Side chains at a nanobody interface with a LexA family protein

The target is a LexA family protein from Pseudanabaena sp. PCC 6802.

Target sequence: MTLIPLDIDFSALIRLPLYLCPVSAGLPSKADDYVERYIDVPRWFVEHPSNTFAVRVSGDSMIGAGLCDGDIVLVDSAIEPTHDKIVVALIDGEETIKRLYMHDGQVKLVPENPNYDPISIHPETDCTIQGAIVWMLRSYV

Starting nanobody sequence: QVQLQESGGGLVQPGGSLRLSCAASGSISFNGFMGWYRQPPGKQREWVATIYFGGFTMYADSVKGRFAISRDNAKNTVYLQMNDLKPEDTAVYYCNARANGQRSWGQGTQVTVSS

Backbone model:
Amino acid sequence: MTLIPLDIDFSALIRLPLYLCPVSAGLPSKADDYVERYIDVPRWFVEHPSNTFAVRVSGDSMIGAGLCDGDIVLVDSAIEPTHDKIVVALIDGEETIKRLYMHDGQVKLVPENPNYDPISIHPETDCTIQGAIVWMLRSYV
Amino acid sequence: QVQLQESGGGLVQPGGSLRLSCAASGSISFNGFMGWYRQPPGKQREWVATIYFGGFTMYADSVKGRFAISRDNAKNTVYLQMNDLKPEDTAVYYCNARANGQRSWGQGTQVTVSS
């Protein structure tokens, strides 16, 4: 197997908050009190610096999309949530990571694990999209 | 809380068209969703159309093909284009917004379709 070097400029870093829990659009001004730490990532990972944050994946509902418990994901709140994006959503006050399905007259939050059921979004449902997942970081050490 | 203001209602003949506007104060554009409801005379308020996050739209069967919901995120405004209007479309039309467990209603705009 041959490794192909990436042409990446690591001298340009951007600092992102890693939250203990996903930030809700309705959260009070104390969102900074829930920061676990800050992480420095290459700037080319981040298209919208003021709208990007990090969270840890909890559980296994998205294992089929390659998101495992303990992974760090970068979330971009400036990306328009459209069909087939993986999003962080707030449903009835609780955060979740799911694939957004908006097709064939249906709006659903779909797990990537057959042991979990899709969540249908109706006009009366309390749902907010906090952002789209753009990167995943996993440590094996 | 989001404040909603409807406009564009009026009197129109059958087969005519109107465009309703709903201007929203506050930050609910594409991370929540907005819609239109209507209350015909002597009847309960009924759902008409919704524009979800990402611009995906859904319509009640009674208005499909005649009404079109759209939004302008720069103006924080949602529109309802109503074509081929019928007397049964006569109602007070209400704008509704949903985000972060909050529900906001406008005060309504009257649409009257009569010959």

Every structure and effect described here comes from a computed model of the complex, not from measurement.

1. Problem: In the starting binder, our initial reference, CDR1 residue Phe33 rests against target Pro123. Claim: the Phe33 to Met mutant and the reference are predicted to bind about equally. True or false? Solution: False; the mutant is predicted to bind far better and becomes the reference. Met33 touches target Ile121 and Cys127 as well as Pro123, while binder Tyr52 gains contact with Ile121 and binder Arg103 with target Asp126. A flexible nonpolar chain probably fits this hydrophobic patch better than a rigid ring.

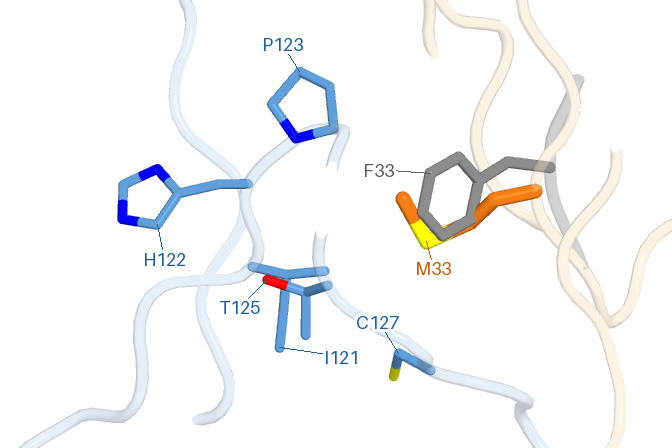
Phe33 to Met, with the old side chain gray, the new one orange, and target residues including Ile121, Pro123 and Cys127 blue. The close-ups each come from a single predicted structure, whose polar contacts are dashed; only those that persist from model to model count as bonds in the text.

2. Problem: In CDR2, Phe53 contacts target Leu100, Met102, Val107, Cys127 and Ile129, and Met58 lies against target Gly105. True or false: with Phe53 to Met and Met58 to His, predicted binding falls below the reference. Solution: True, and by a wide margin. Met53 gains target Pro81 but gives up Leu100 and Val107, while His58 hydrogen bonds to the Gly105 backbone. Poorer filling of the hydrophobic patch is a plausible cause, though either substitution could be responsible.

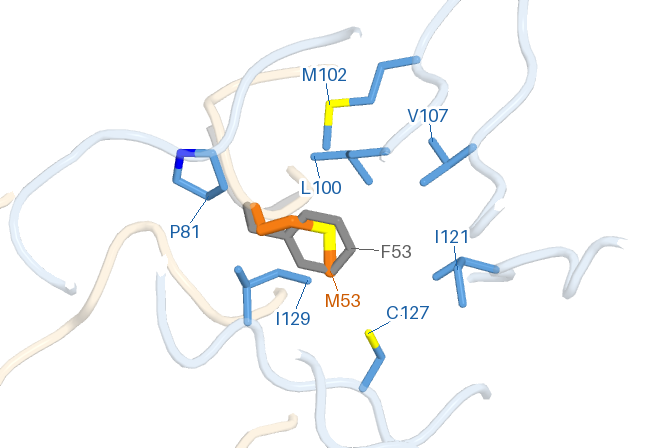
Phe53 to Met among target Leu100, Met102, Val107, Cys127 and Ile129.

3. Problem: In CDR1, Phe30 lies along target Ala78 through Pro81, and Gly32 grazes target Cys127. What do Phe30 to Tyr and Gly32 to Phe do to predicted affinity? Solution: They lower it, so the reference stands. Phe32 meets target Thr128, but Tyr30 retains only Glu80, and binder Phe56 loses target His103. The loop may have to shift to accommodate the combined bulk.

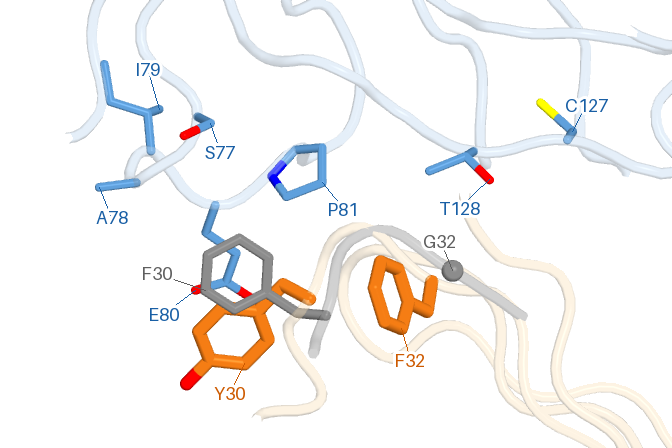
Phe30 to Tyr and Gly32 to Phe, with target Ser77 through Pro81, Cys127 and Thr128.

4. Problem: Phe30 to Ser removes the binder ring that covers target Ala78 through Pro81. Should I expect it to boost binding? Solution: No, expect no real change; the reference stays. Ser30 has no lasting contact, while binder Asn31 and Phe53 pick up Pro81. Binder Arg98 trades hydrogen bonds to target Pro123 and Glu124 for one to Thr128. The ring appears dispensable, perhaps because other residues compensate.

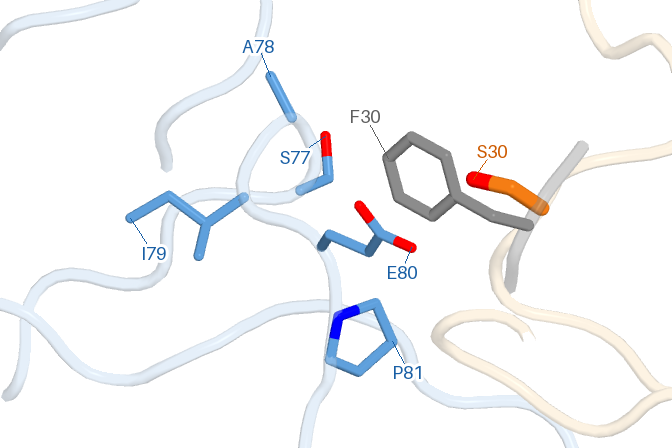
Phe30 to Ser beside target Ser77 through Pro81.

5. Problem: In CDR2, Thr50 skims target Pro123, and Phe53 occupies the patch around target Leu100 and Ile129. Claim: a mutant with Thr50 to Ser and Phe53 to Val matches the reference in predicted binding. True or false? Solution: False; it is predicted to bind far worse and is dropped. Its position on the target is too uncertain to assign contacts. Valine may be too short to replace the ring, although Ser50 could also contribute.

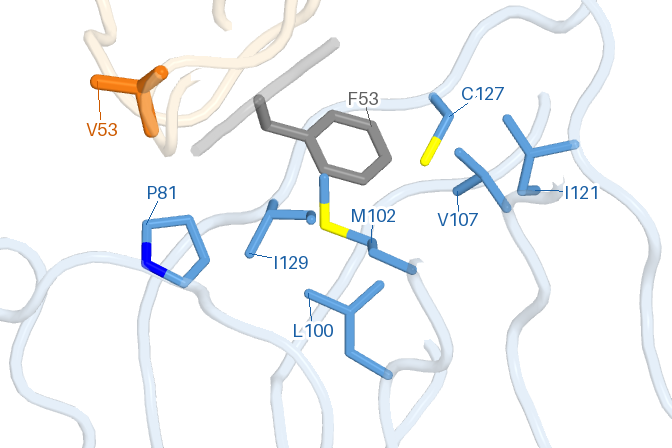
Phe53 to Val, with target Leu100, Met102, Val107 and Ile129.

6. Problem: Binder Phe30 covers target Ala78 through Pro81, and the backbone of CDR3 residue Asn100 hydrogen bonds to target Thr128. True or false: Phe30 to Gln with Asn100 to Ser weakens predicted binding. Solution: False; it holds about level, and the reference is unchanged. Gln30 touches Glu80, Ser100 only brushes target Leu90 and Thr128, and binder Arg103 loses its salt bridge to target Asp126. Neither original side chain seems essential.

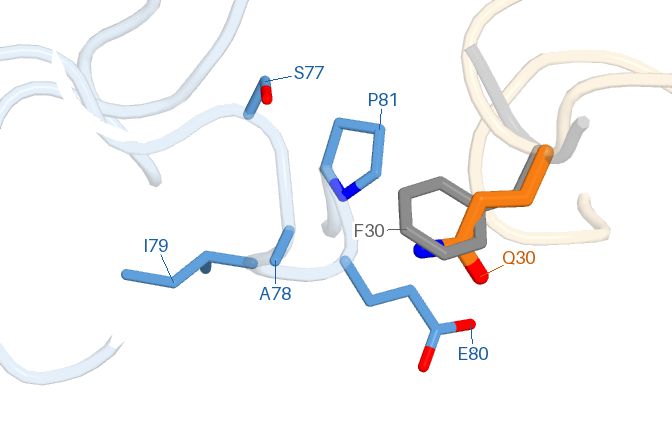
Phe30 to Gln beside target Ser77 through Pro81.

7. Problem: Binder Met33 contacts target Ile121, Pro123 and Cys127, while Tyr52 in CDR2 leans on target Val107 and Ile121 and hydrogen bonds to the latter's backbone. What do Met33 to Tyr and Tyr52 to Asn do to affinity? Solution: They lower predicted affinity sharply, and neither is kept. No reliable binding arrangement emerges. Restoring a ring at 33 and removing one at 52 could each disturb the packing around Ile121.

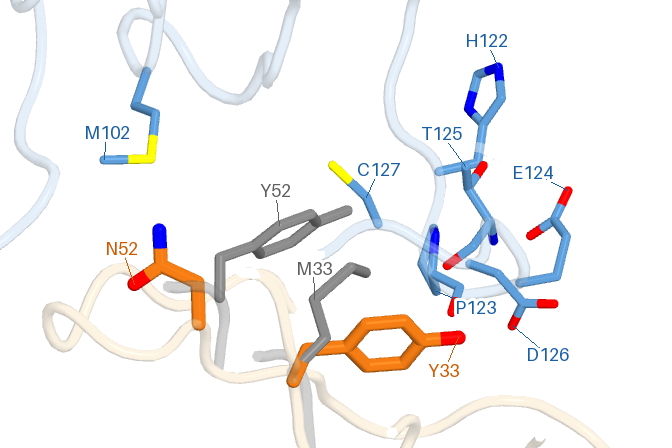
Met33 to Tyr and Tyr52 to Asn, overlaid on the reference pose, with target Met102 and His122 through Cys127.

8. Problem: Binder Phe30 borders target Ala78 through Pro81, and Phe56 in CDR2 sits against target Met102, His103 and Val107. Should I expect Phe30 to Leu with Phe56 to Arg to boost binding? Solution: No, expect a steep decline; the reference stays. The mutant cannot be placed with confidence. Since position 30 tolerates losing its ring, suspicion falls on Arg56, which would bring a charge to a largely nonpolar surface, but its effect is not isolated.

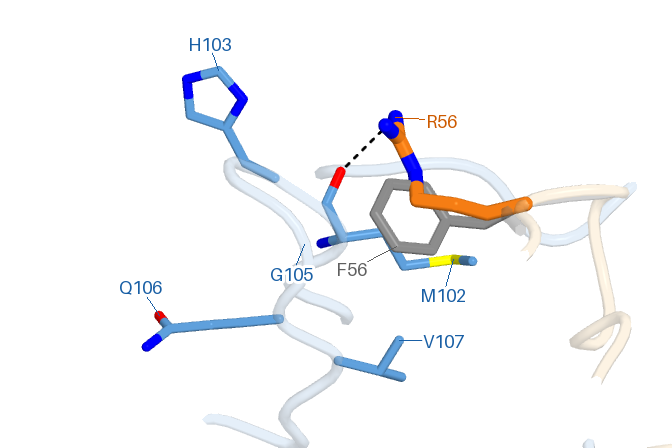
Phe56 to Arg, with target Met102, His103 and Val107.

9. Problem: Binder Phe30 touches target Ala78 through Pro81, whereas Thr50 hardly reaches target Pro123. Claim: Phe30 to His with Thr50 to Arg leaves predicted binding about equal to the reference. True or false? Solution: False; predicted binding is far worse, and the mutant is set aside. There is no dependable model of its contacts. One possibility is that a long, charged arginine finds too little room near Pro123.

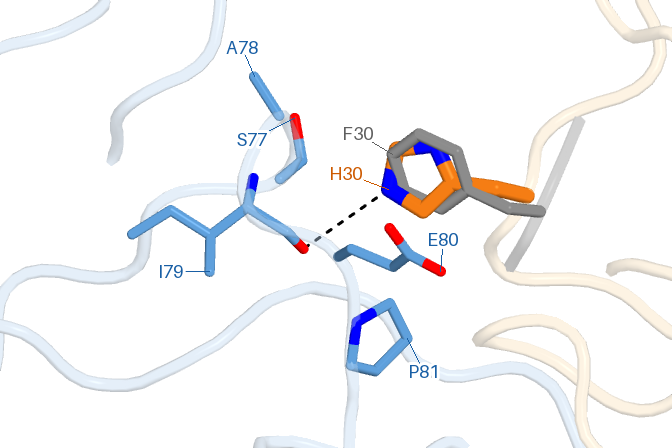
Phe30 to His, with target Ser77 through Pro81.

10. Problem: Binder Tyr52 contacts target Val107 and Ile121 and bonds to the Ile121 backbone. True or false: with Tyr52 to Ser, the binder is no longer predicted to bind as well as the reference. Solution: True; it fares far worse, so Tyr52 stays. The modelled complex is unreliable, but this single substitution shows that the tyrosine matters. Serine keeps a hydroxyl yet presumably lacks both the reach for the hydrogen bond and the surface for packing.

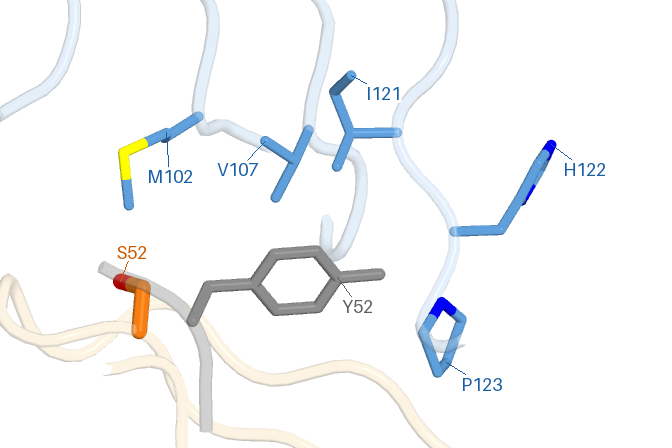
Tyr52 to Ser, with target Val107, Ile121 and Pro123.

11. Problem: Gly54 in CDR2 lightly touches target Glu80, Pro81 and Thr82, and binder Asn100 bonds through its backbone to target Thr128. What do Gly54 to Tyr and Asn100 to Thr do to predicted affinity? Solution: They lower it greatly and are discarded. The binder has no trustworthy placement. Tyrosine may crowd a turn suited to glycine, though an effect of the branched Thr100 cannot be excluded.

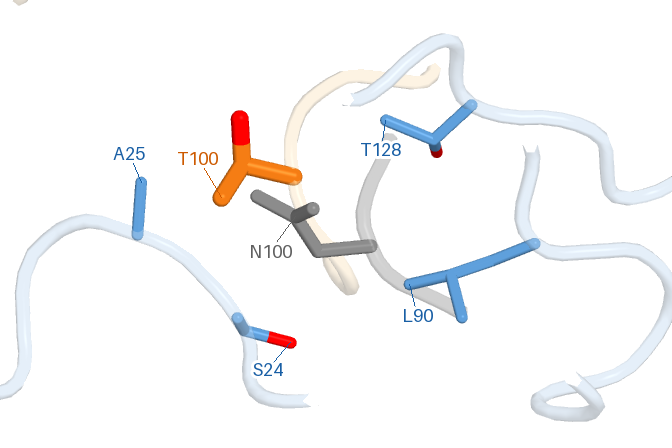
Asn100 to Thr, with target Ser24, Ala25, Leu90 and Thr128.

12. Problem: Binder Phe56 rests on target Met102, His103 and Val107, and Asn100 makes its backbone bond to target Thr128. Should I expect Phe56 to Tyr with Asn100 to Tyr to boost binding? Solution: Yes, a boost is predicted, and this mutant becomes the reference. Tyr56 preserves the ring's contacts and adds a hydrogen bond to the backbone of target Gly105. Tyr100 keeps the backbone bond and lies against target Ala25, Gly26 and Thr128. Both add interactions, so either may supply the gain.

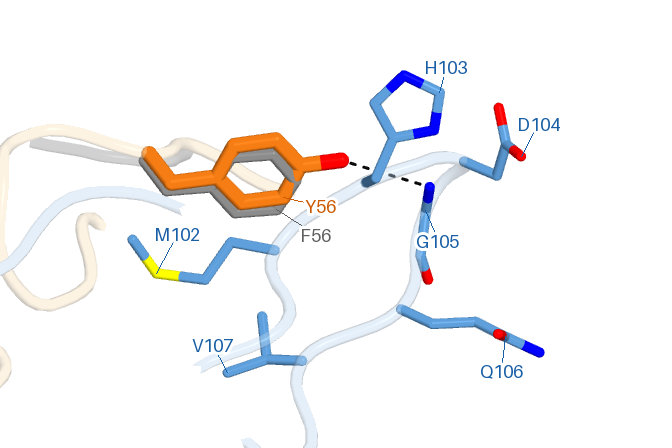
Phe56 to Tyr beside target Met102 through Val107.

13. Problem: Binder Gly54 skirts target Glu80 through Thr82. Arg98 in CDR3 hydrogen bonds to the backbones of target Pro123 and Glu124 and forms a salt bridge with Asp126. Claim: Gly54 to Pro with Arg98 to Asp leaves predicted binding about the same. True or false? Solution: False; it is far weaker, and the reference stands. Pro54 contacts Glu80 and Pro81, while Asp98 bonds to the backbone of target Cys127 but sits close to the likewise negative Asp126. Charge repulsion, a turn constrained by proline, or both could explain the loss.

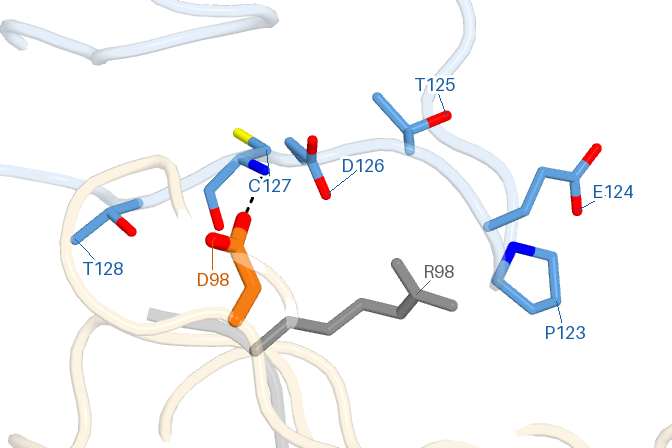
Arg98 to Asp beside target Pro123 through Thr128.

14. Problem: Binder Phe30 still covers target Ala78 through Pro81, and Ala99 in CDR3 just reaches target Thr128. True or false: with Phe30 to Ser and Ala99 to Ile, predicted binding falls below the reference. Solution: False; it improves, making this the new reference. Ser30 hydrogen bonds to Glu80, while Ile99 still only grazes Thr128. Binder Met33 gains contact with target Cys127, and Phe53 with target Met102. Ser30 alone is neutral in mutant 4, so Ile99 or the changed background may help, perhaps by adjusting how the loops sit.

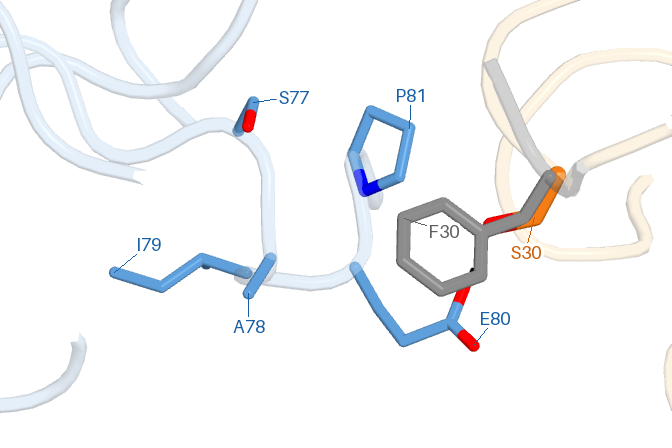
Phe30 to Ser, with target Ser77 through Pro81.

15. Problem: Binder Gly32 and Ile99 make marginal contact with target Cys127 and Thr128, respectively. What do Gly32 to Asp and Ile99 to Val do to affinity? Solution: Nothing meaningful; predicted affinity holds steady, and the reference is retained. Both new residues merely brush Thr128. Binder Gly101 gains a backbone hydrogen bond to Thr128, while Tyr52 loses its bond to target Ile121. Such gains and losses may cancel.

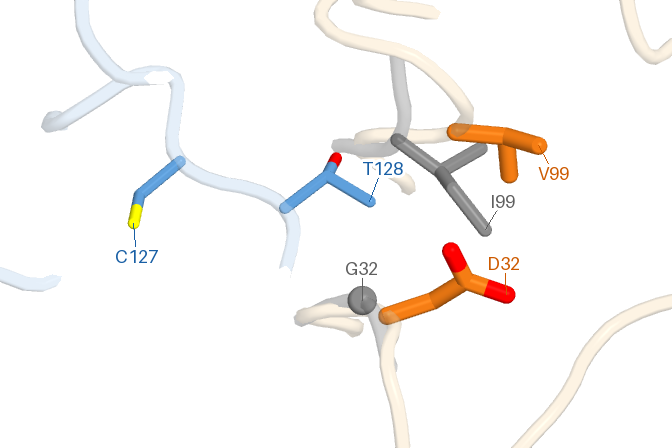
Gly32 to Asp and Ile99 to Val, with target Cys127 and Thr128.

16. Problem: Binder Arg98 bonds to the backbones of target Pro123 and Glu124 and pairs with Asp126. Should I expect Arg98 to Lys to boost binding? Solution: No, expect little change; the reference stays. Lys98 keeps the Pro123 bond and lies along Glu124 through Asp126. Binder Arg103 takes over the Glu124 bond but loses its own salt bridge to Asp126. These salt bridges appear to be replaceable.

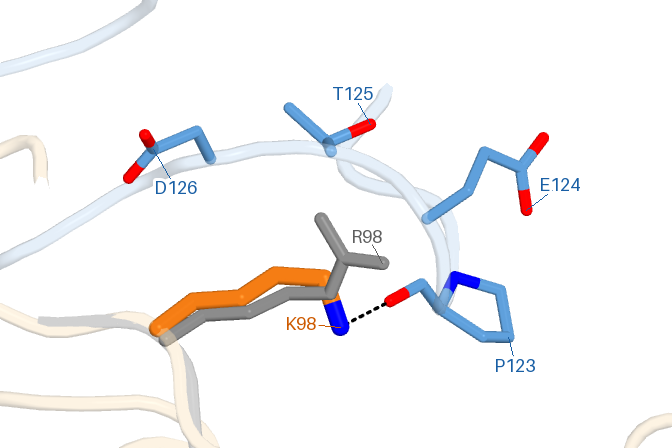
Arg98 to Lys beside target Pro123 through Asp126.

17. Problem: Binder Gly32 scarcely meets target Cys127, while Arg98 engages target Pro123, Glu124 and Asp126. Claim: a mutant with Gly32 to His and Arg98 to Val is predicted to bind about as well as the reference. True or false? Solution: False; it is predicted to bind better and becomes the reference. Val98 nestles against Asp126 and Cys127, and both it and binder Gly101 make backbone hydrogen bonds to target Thr128, which His32 only skims. A compact, uncharged residue may let CDR3 settle along this target strand, though the two substitutions are not tested separately.

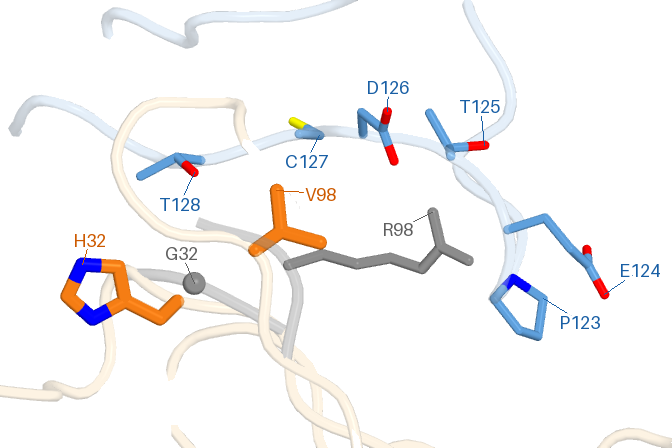
Arg98 to Val and Gly32 to His, with target Pro123 through Thr128.

18. Problem: Binder Ser30 bonds to target Glu80 and touches Pro81. Binder Tyr100 now rests on target Leu27 and Pro28, with its backbone bonded to Thr128. True or false: Ser30 to Glu with Tyr100 to Ser weakens predicted binding. Solution: False; it is about the same, and the reference stays. Glu30 touches Glu80 and Pro81 despite the like charge, and Ser100 keeps only the backbone bond. That bond may matter more than the ring, but the contacts do not explain why the charge is tolerated.

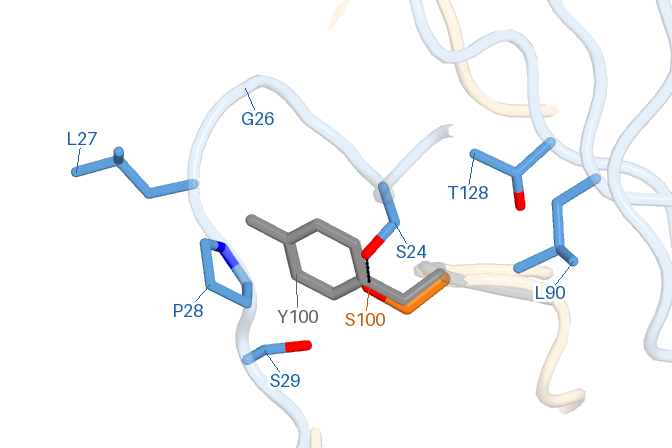
Tyr100 to Ser, with target Leu27, Pro28, Leu90 and Thr128.

The best design overall is mutant 17, predicted to bind far better than the start, with a confidently modelled interface. It carries Phe30 to Ser, Gly32 to His, Phe33 to Met, Phe56 to Tyr, Arg98 to Val, Ala99 to Ile and Asn100 to Tyr.

Final sequence: QVQLQESGGGLVQPGGSLRLSCAASGSISSNHMMGWYRQPPGKQREWVATIYFGGYTMYADSVKGRFAISRDNAKNTVYLQMNDLKPEDTAVYYCNAVIYGQRSWGQGTQVTVSS

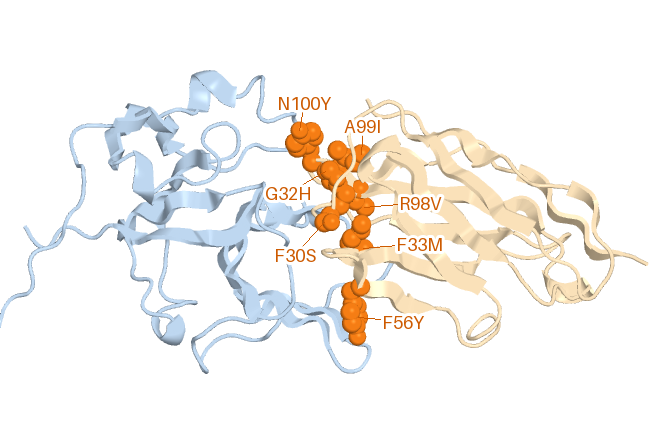
The whole final complex, with the target pale blue, the binder pale orange and side chains that differ from the start as orange spheres.

The predictions favor a binder that covers the target's hydrophobic surface around Met102, Val107, Ile121, Pro123, Cys127 and Ile129. The clearest preferences, each supported by a single substitution, are flexible methionine at binder position 33 and tyrosine at 52, which offers both packing and a hydrogen bond. Paired substitutions suggest keeping aromatic rings at 53 and 56, with tyrosine at 56 also reaching the target backbone.

In CDR3, the predictions favor backbone hydrogen bonds to target Thr128 from binder positions 98, 100 and 101, and valine serves at 98 without a salt bridge. Binder positions 30 and 100 accept varied side chains, and 32 and 99 allow some latitude. The models argue against shrinking Tyr52 and, less certainly because the changes come in pairs, against replacing Phe53 or Gly54, putting arginine at 50 or 56, or placing a negative charge at 98 beside target Asp126.